Researcher: The target is a type II toxin-antitoxin system RelE/ParE family toxin from Enorma, possibly a single domain of it.

Target sequence: MSADDRYEIVATATFENQAREIMWYLFEVGGSLKPAESFLEEIEQAKEQLARFPYMGRTARSAALSRRGYRVLALKNHVIVYIVDDARRRVMLYGVFHQRREYEALL

Starting nanobody, numbered sequentially along the chain: DVQLVESGGGVVQPGGSLRLSCVASGYDFSNDPVGWYRQAPGKEREKVAHITFQGSPDYADSAKGRFTISRDESKNTVYLQMNSLRPEDTAAYYCRALSFTGVALYWGQGTLVTVSS

A model of the two together, with the target as the first chain:
Amino acid sequence: MSADDRYEIVATATFENQAREIMWYLFEVGGSLKPAESFLEEIEQAKEQLARFPYMGRTARSAALSRRGYRVLALKNHVIVYIVDDARRRVMLYGVFHQRREYEALL
Amino acid sequence: DVQLVESGGGVVQPGGSLRLSCVASGYDFSNDPVGWYRQAPGKEREKVAHITFQGSPDYADSAKGRFTISRDESKNTVYLQMNSLRPEDTAAYYCRALSFTGVALYWGQGTLVTVSS
Repeated sequence: MSADDRYEIVATATFENQAREIMWYLFEVGGSLKPAESFLEEIEQAKEQLARFPYMGRTARSAALSRRGYRVLALKNHVIVYIVDDARRRVMLYGVFHQRREYEALL
Repeated sequence: DVQLVESGGGVVQPGGSLRLSCVASGYDFSNDPVGWYRQAPGKEREKVAHITFQGSPDYADSAKGRFTISRDESKNTVYLQMNSLRPEDTAAYYCRALSFTGVALYWGQGTLVTVSS
């Protein structure tokens, strides 16, 4: 994929904090590095995919959030919440949550 | 910018030894998981060894008894001592760090190890 077709991925501090908390939780619960490592690999793969295909995630279910441009990309047990800024060719990662959580209420 | 730089690769005869180094800049990995991976021609990349936080080193079966991973926290450096090298150890060797703080995986560019007569 050429560099001209790629979007820049920008993670907010909130996204980074949430991902960090999940990594520590997975490490502590599993008693090994593997679950946190796998989660981080999913994040890196998602970033690569979103840079190439920014609209691959579904729109938010809430009409208000959908109008604000929120989209959701599913991981194995989590979701990434993001917005596409076409004008600047950027994907803004706003949050990451466990898939069972009521994450739209937190946005 | 974060950069991991491997060094210490080269050409050695079977039975020889090499010491690989991985130095980080822009990122302090003294307390984060760091590992060595290798990729032989025509094969998938595989884990060789890794060291975590304060835990014991972990080795792939192919490395046990011959390779030793160690960390020098004061130099932000991780080493792989490779002894009793065999032709099947020929590969590009890569350093990888998992940053919990930065929520990122970092890879070095690799260093080539060739074991042949």

Modeller: Every structure and binding outcome here is a computer prediction, not a measurement.

Researcher: The first round puts two tyrosines into the binder's CDR3, F100Y and V103Y. What happens?

Modeller: Predicted affinity falls sharply. The binder's F100 originally rests against target M23, W24, F27, L33 and A36, and its V103 against target A19, R20 and M23. The variant has no reliable pose. An added hydroxyl may suit that greasy patch poorly, or a ring may crowd valine's place. The starting sequence remains the working design.

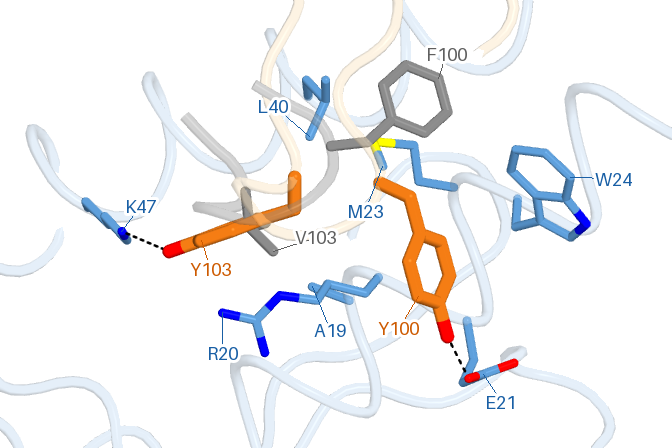
V103Y and F100Y near target A19, R20, M23 and W24, with old side chains gray, new ones orange and target residues blue. Each close-up shows one of several predicted models, with close polar atoms joined by dashes; the text goes by what most predictions agree on, which may be fewer bonds.

Researcher: What about F53R in CDR2, with S99V in CDR3?

Modeller: That is expected to be a much weaker binder, so neither stays. The binder's F53 lies against target W24 and F27, while its S99 only grazes target M23. No dependable pose emerges. Replacing a ring with a flexible, charged chain plausibly disrupts the aromatic cluster, though the valine could contribute.

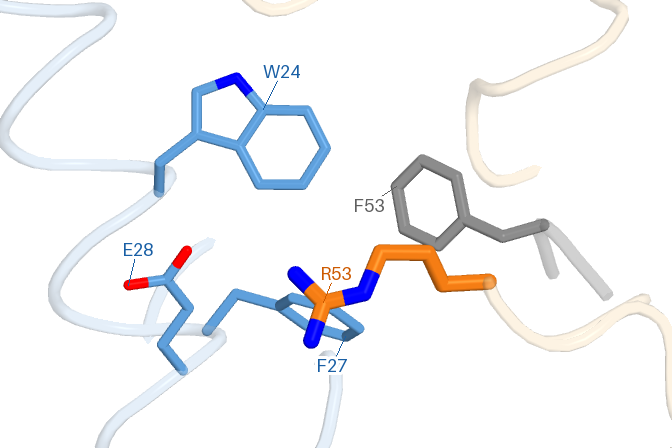
F53R laid onto the earlier pose, beside target W24, F27 and E28.

Researcher: And the CDR3 neighbours A104Y and L105V?

Modeller: They are expected to reduce affinity and are dropped. The binder's L105 reaches target L40, E41 and E44, and its A104 just brushes L40 and E44. The new arrangement is uncertain, but valine may be too short to cover leucine's surface, or tyrosine too bulky beside it.

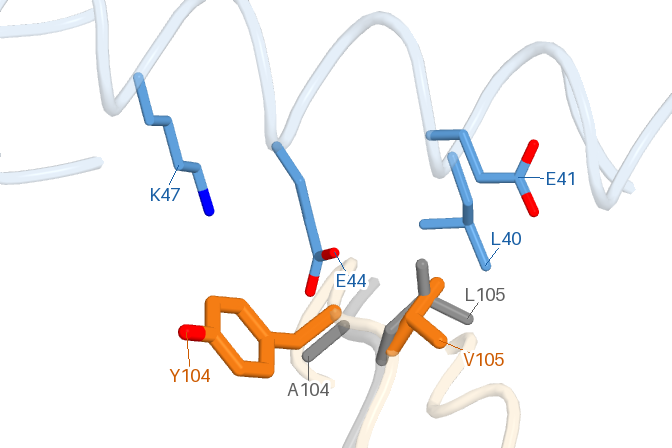
L105V and A104Y with target L40, E41, E44 and K47.

Researcher: How do S99A and F100L fare in CDR3?

Modeller: Predicted affinity is about level, and the working design stays. The pose shifts: the binder's L100 touches only target R20 and M23, and A99 skims target L40. Backbone hydrogen bonds from binder 100 and 101 to R20 disappear. Meanwhile CDR2 gains contacts with target M23, F27 and L33, which may offset the losses.

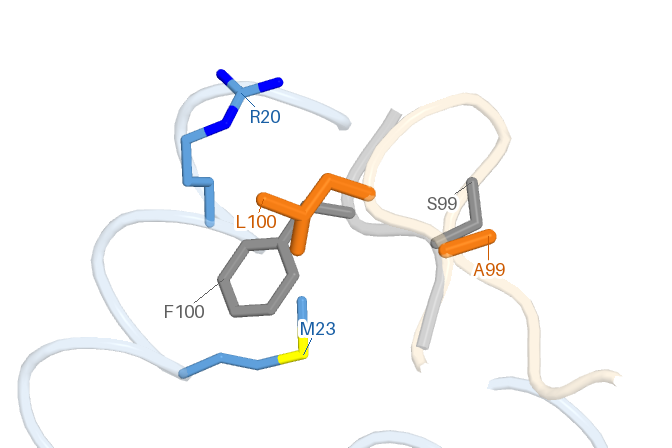
F100L and S99A near target R20 and M23, with the old binder laid onto the new pose.

Researcher: Next are L98M and S99D, also in CDR3.

Modeller: Predicted affinity rises, and both enter the working design. The binder's M98 meets target L33, E37 and L40, just as leucine does. Its D99 has no lasting contact, and its F100 loses target F27. These contacts don't explain the gain, although flexible methionine may settle more comfortably against the helix.

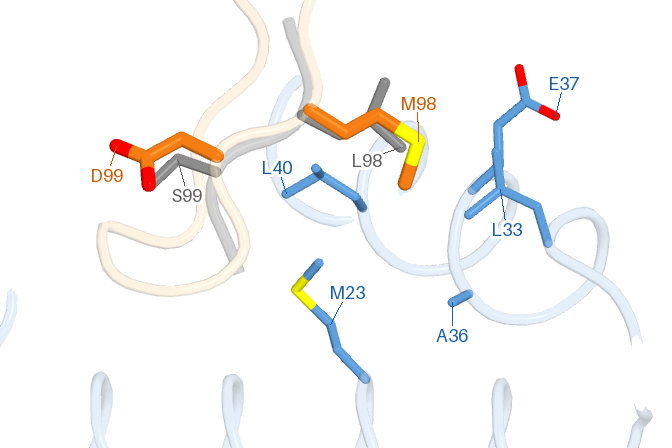
L98M and S99D with target M23, L33, A36, E37 and L40.

Researcher: What do T101L and G102R do to that loop?

Modeller: They are expected to reduce affinity greatly, and the pair is discarded. The binder's T101 hydrogen-bonds through its backbone to target R20, while G102 makes no consistent contact. The variant can't be placed reliably. Glycine may permit a turn that arginine resists, or the new charge may repel R20, but neither mutation is isolated.

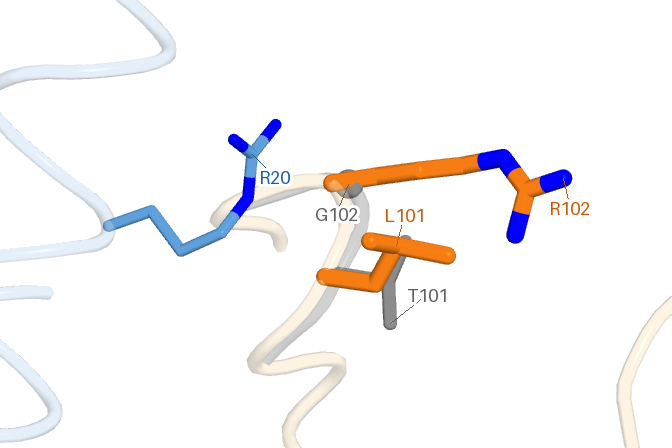
T101L and G102R beside target R20.

Researcher: Suppose we take P33S in CDR1 and M98A in CDR3.

Modeller: Predicted affinity falls steeply, so the working design is unchanged. The binder's P33 and M98 both touch target L33, and M98 extends to target E37 and L40. No convincing pose remains. Alanine probably leaves a gap, and serine gives up proline's rigid, nonpolar ring.

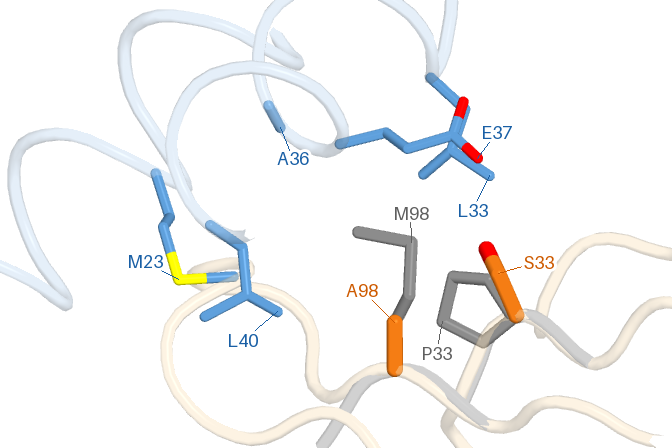
M98A and P33S laid onto the earlier pose, near target L33, A36, E37 and L40.

Researcher: How about H50G in CDR2, with V103L in CDR3?

Modeller: This is expected to be a weaker binder and is set aside. Glycine loses the binder's faint H50 contact with target L33. Its L103 keeps target A19 and R20 and adds E16 and L40, but leaves M23. Binder F100 also loses target A36, and binder L105 loses target E44. The longer leucine may nudge the loop aside, or glycine may loosen CDR2.

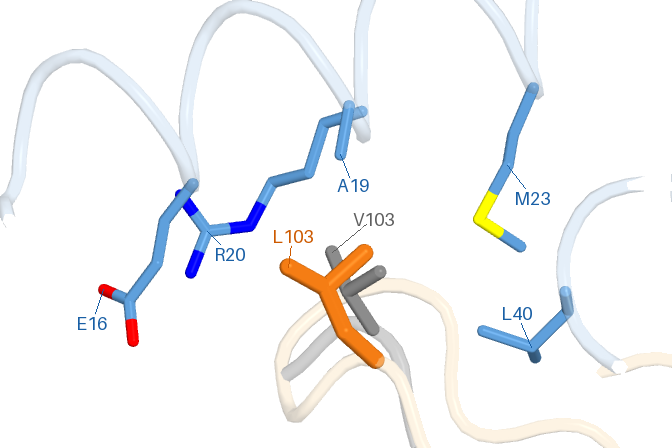
V103L among target E16, A19, R20, M23 and L40.

Researcher: And T101D with V103W in CDR3?

Modeller: A large fall in affinity is predicted, and neither is kept. Without a trustworthy pose, I can't follow the binder's backbone bond from 101 to target R20, or the contacts from 103 to target A19, R20 and M23. All three larger residues at 103 appear in variants with lower predicted affinity, suggesting limited room, though each has a companion mutation.

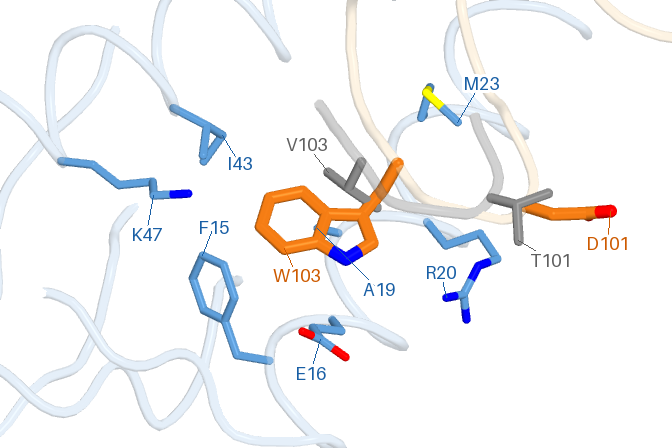
V103W and T101D near target E16, A19, R20 and M23.

Researcher: What follows from P33V in CDR1 and L105H in CDR3?

Modeller: The result is expected to be a far weaker binder, so we leave it. Beforehand, the binder's P33 touches target L33, and its L105 lies along target L40, E41 and E44. Afterwards the pose is unresolved. Polar histidine may cover L40 and the glutamates' carbon stems less well, and valine may reshape CDR1.

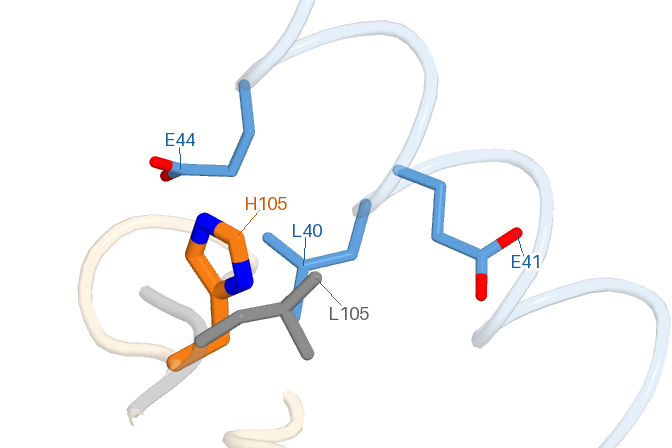
L105H laid onto the earlier pose, with target L40, E41 and E44.

Researcher: Then come T52Y in CDR2 and T101Y in CDR3.

Modeller: Predicted affinity falls, and the working design holds. The binder's Y52 turns a glancing contact with target L33 into a fuller one. However, the pose shifts, its Y101 only brushes target R20, without the backbone bond, and its F53 loses target W24. The new packing seems to cost more than it brings.

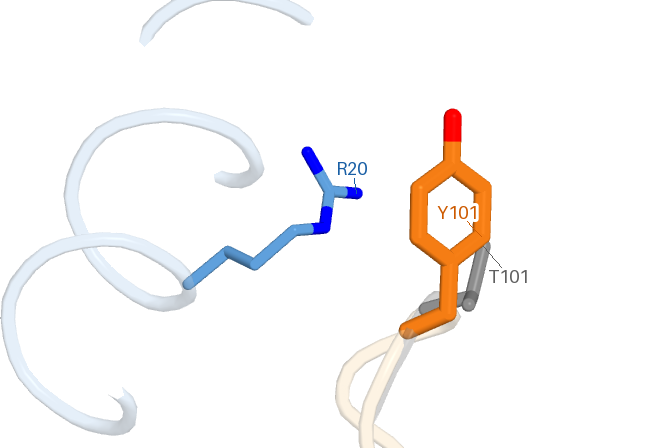
T101Y next to target R20.

Researcher: What about T52D in CDR2, with A104R in CDR3?

Modeller: These are expected to enhance affinity, and both join the working design. The contacts offer no clear reason. The binder's D52 loses threonine's light touch on target L33, and its R104 sits close to target K47, a like charge. Arginine might benefit from the nearby acidic surface, including target E44, but no salt bridge appears.

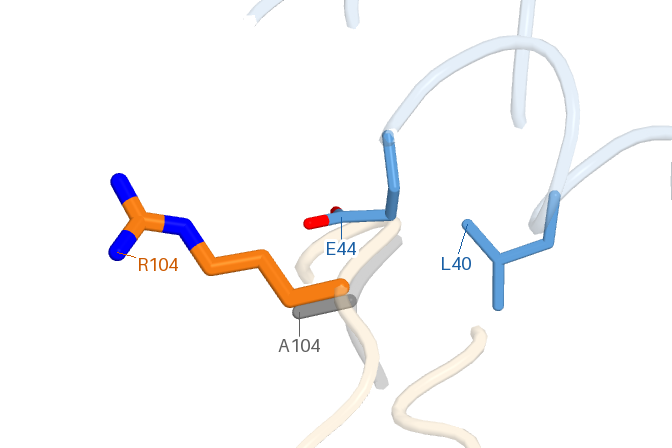
A104R near target L40 and E44.

Researcher: And P33V in CDR1, this time with F100M in CDR3?

Modeller: That pair is expected to reduce affinity and isn't adopted. The binder's V33 still touches target L33. Its M100 keeps target M23 and W24 and gains F27, but loses L33 and A36, while binder M98 also loses L33. A slender methionine may fill this broad patch less well than a ring, though valine could share the cost.

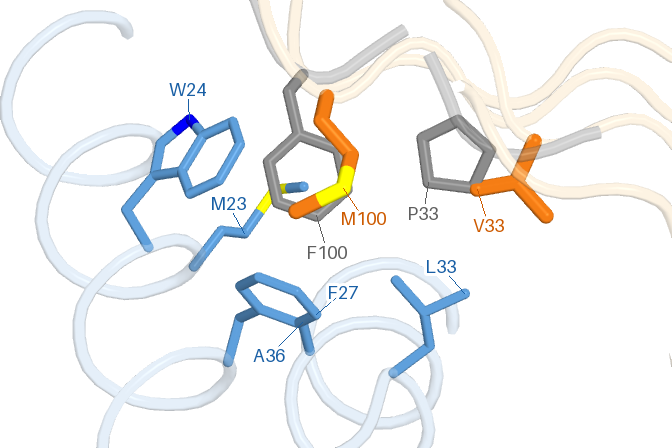
F100M and P33V with target M23, W24, F27, L33 and A36.

Researcher: How do R96F and L105F fare, at either end of CDR3?

Modeller: Predicted affinity falls a long way, and both are left out. The binder's R96 forms salt bridges with target E37 and E41, which phenylalanine cannot make. A rigid ring may also fit poorly where binder L105 meets target L40, E41 and E44. With no credible pose, the lost charge pairing is a likely but unproven cause.

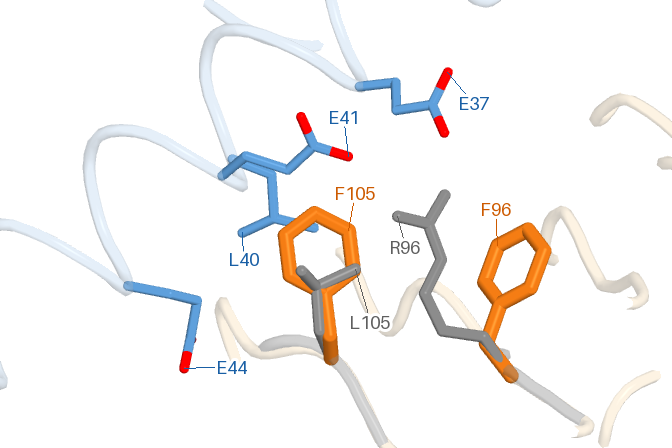
L105F and R96F laid onto the earlier pose, facing target E37, L40, E41 and E44.

Researcher: What if P33S and M98A go onto the current working design?

Modeller: Again the variant is expected to be a much weaker binder, and it is dropped. Its pose is again uncertain. The binder's D52 and R104 apparently cannot make up for trimming the side chains that cover target L33, E37 and L40.

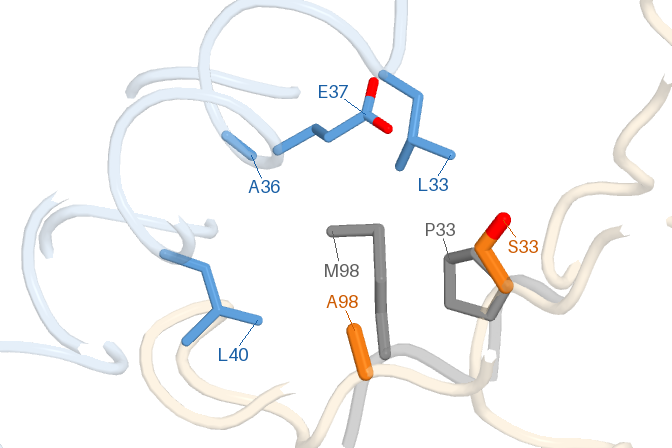
M98A and P33S laid onto the earlier pose, beside target L33, A36, E37 and L40.

Researcher: And P33T in CDR1, with F100I in CDR3?

Modeller: They are expected to reduce affinity severely, so nothing carries forward. The binder's P33 and F100 share target L33, and F100 also covers target M23, W24 and A36. The variant has no clear placement. Threonine adds polarity, and isoleucine's branch near the backbone may keep it from spreading across that surface.

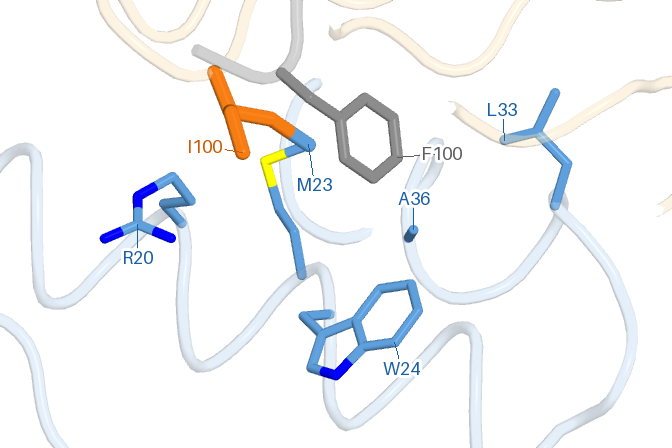
F100I with target R20, M23, W24, L33 and A36.

Researcher: What happens with Q54Y in CDR2 and T101L in CDR3?

Modeller: Predicted affinity rises greatly, and both enter the working design. The binder's Q54 has no stable contact, whereas Y54 lies against target W24 and F27 and hydrogen-bonds to target E28. Binder L101 keeps the backbone bond to target R20. Nearby, binder D52 gains target F27, while binder F100 trades target L33 and A36 for R20. Tyrosine's ring and hydroxyl offer the likeliest explanation, though leucine may help. Its tolerance here also points to G102R in the earlier pairing.

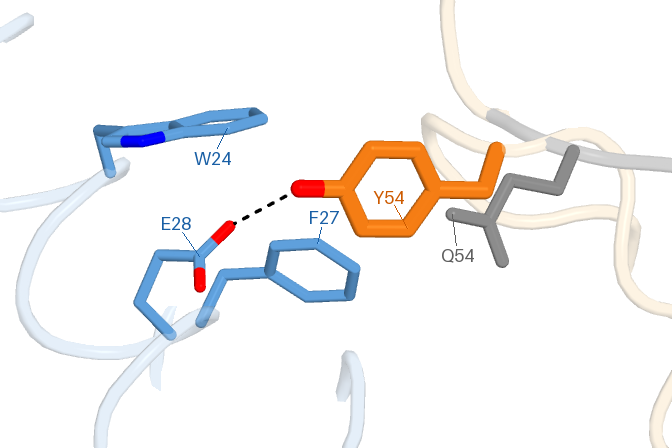
Q54Y with target W24, F27 and E28.

Researcher: And Y54F in CDR2, with M98R in CDR3?

Modeller: Predicted affinity falls drastically, and neither is retained. Phenylalanine lacks the hydroxyl for the binder's bond to target E28. Arginine puts a charge where binder M98 lies against target A36, E37 and L40, a largely nonpolar spot despite the glutamate. No reliable pose shows which matters more.

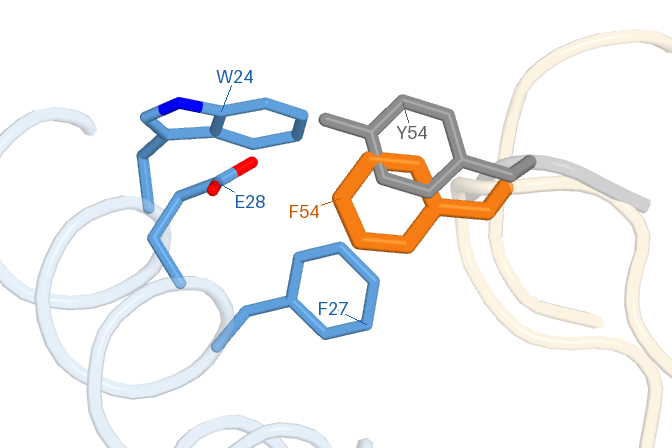
Y54F laid onto the earlier pose, near target W24, F27 and E28.

Researcher: Which design comes out best overall?

Modeller: The one carrying T52D, Q54Y, L98M, S99D, T101L and A104R. It is expected to be a far stronger binder than the start, and its interface is modelled with confidence.

Final sequence: DVQLVESGGGVVQPGGSLRLSCVASGYDFSNDPVGWYRQAPGKEREKVAHIDFYGSPDYADSAKGRFTISRDESKNTVYLQMNSLRPEDTAAYYCRAMDFLGVRLYWGQGTLVTVSS

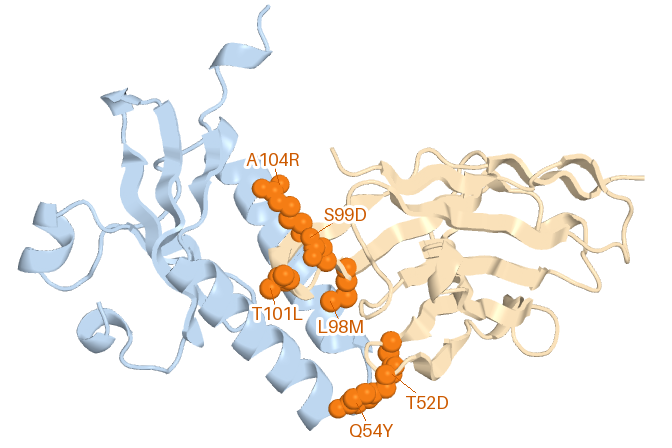
The final complex, with the target pale blue, the binder pale orange and side chains that differ from the start as orange spheres.

Researcher: So what does this target want from a binder?

Modeller: The predictions favor nonpolar coverage of its helical face, with polar partners for its glutamates. On the binder, that means aromatic F53 and Y54 against target W24 and F27, with tyrosine also reaching target E28. Binder P33 covers target L33, M98 covers A36 and L40, and F100 covers M23 and W24, although leucine at 100 is tolerated alongside S99A. Compact V103 suits target A19 and M23, and L105 suits target L40 through E44.

Binder R96 pairs with target E37 and E41, supported at E37 by the framework's Y37 and K47. At binder 101, the contact with target R20 comes from the backbone. The predictions disfavor bulk at binder 103, charge at 53 or 98, trimming 98, and replacing P33, R96, G102 or L105. Because every mutation comes in a pair, these preferences for individual positions remain inferences.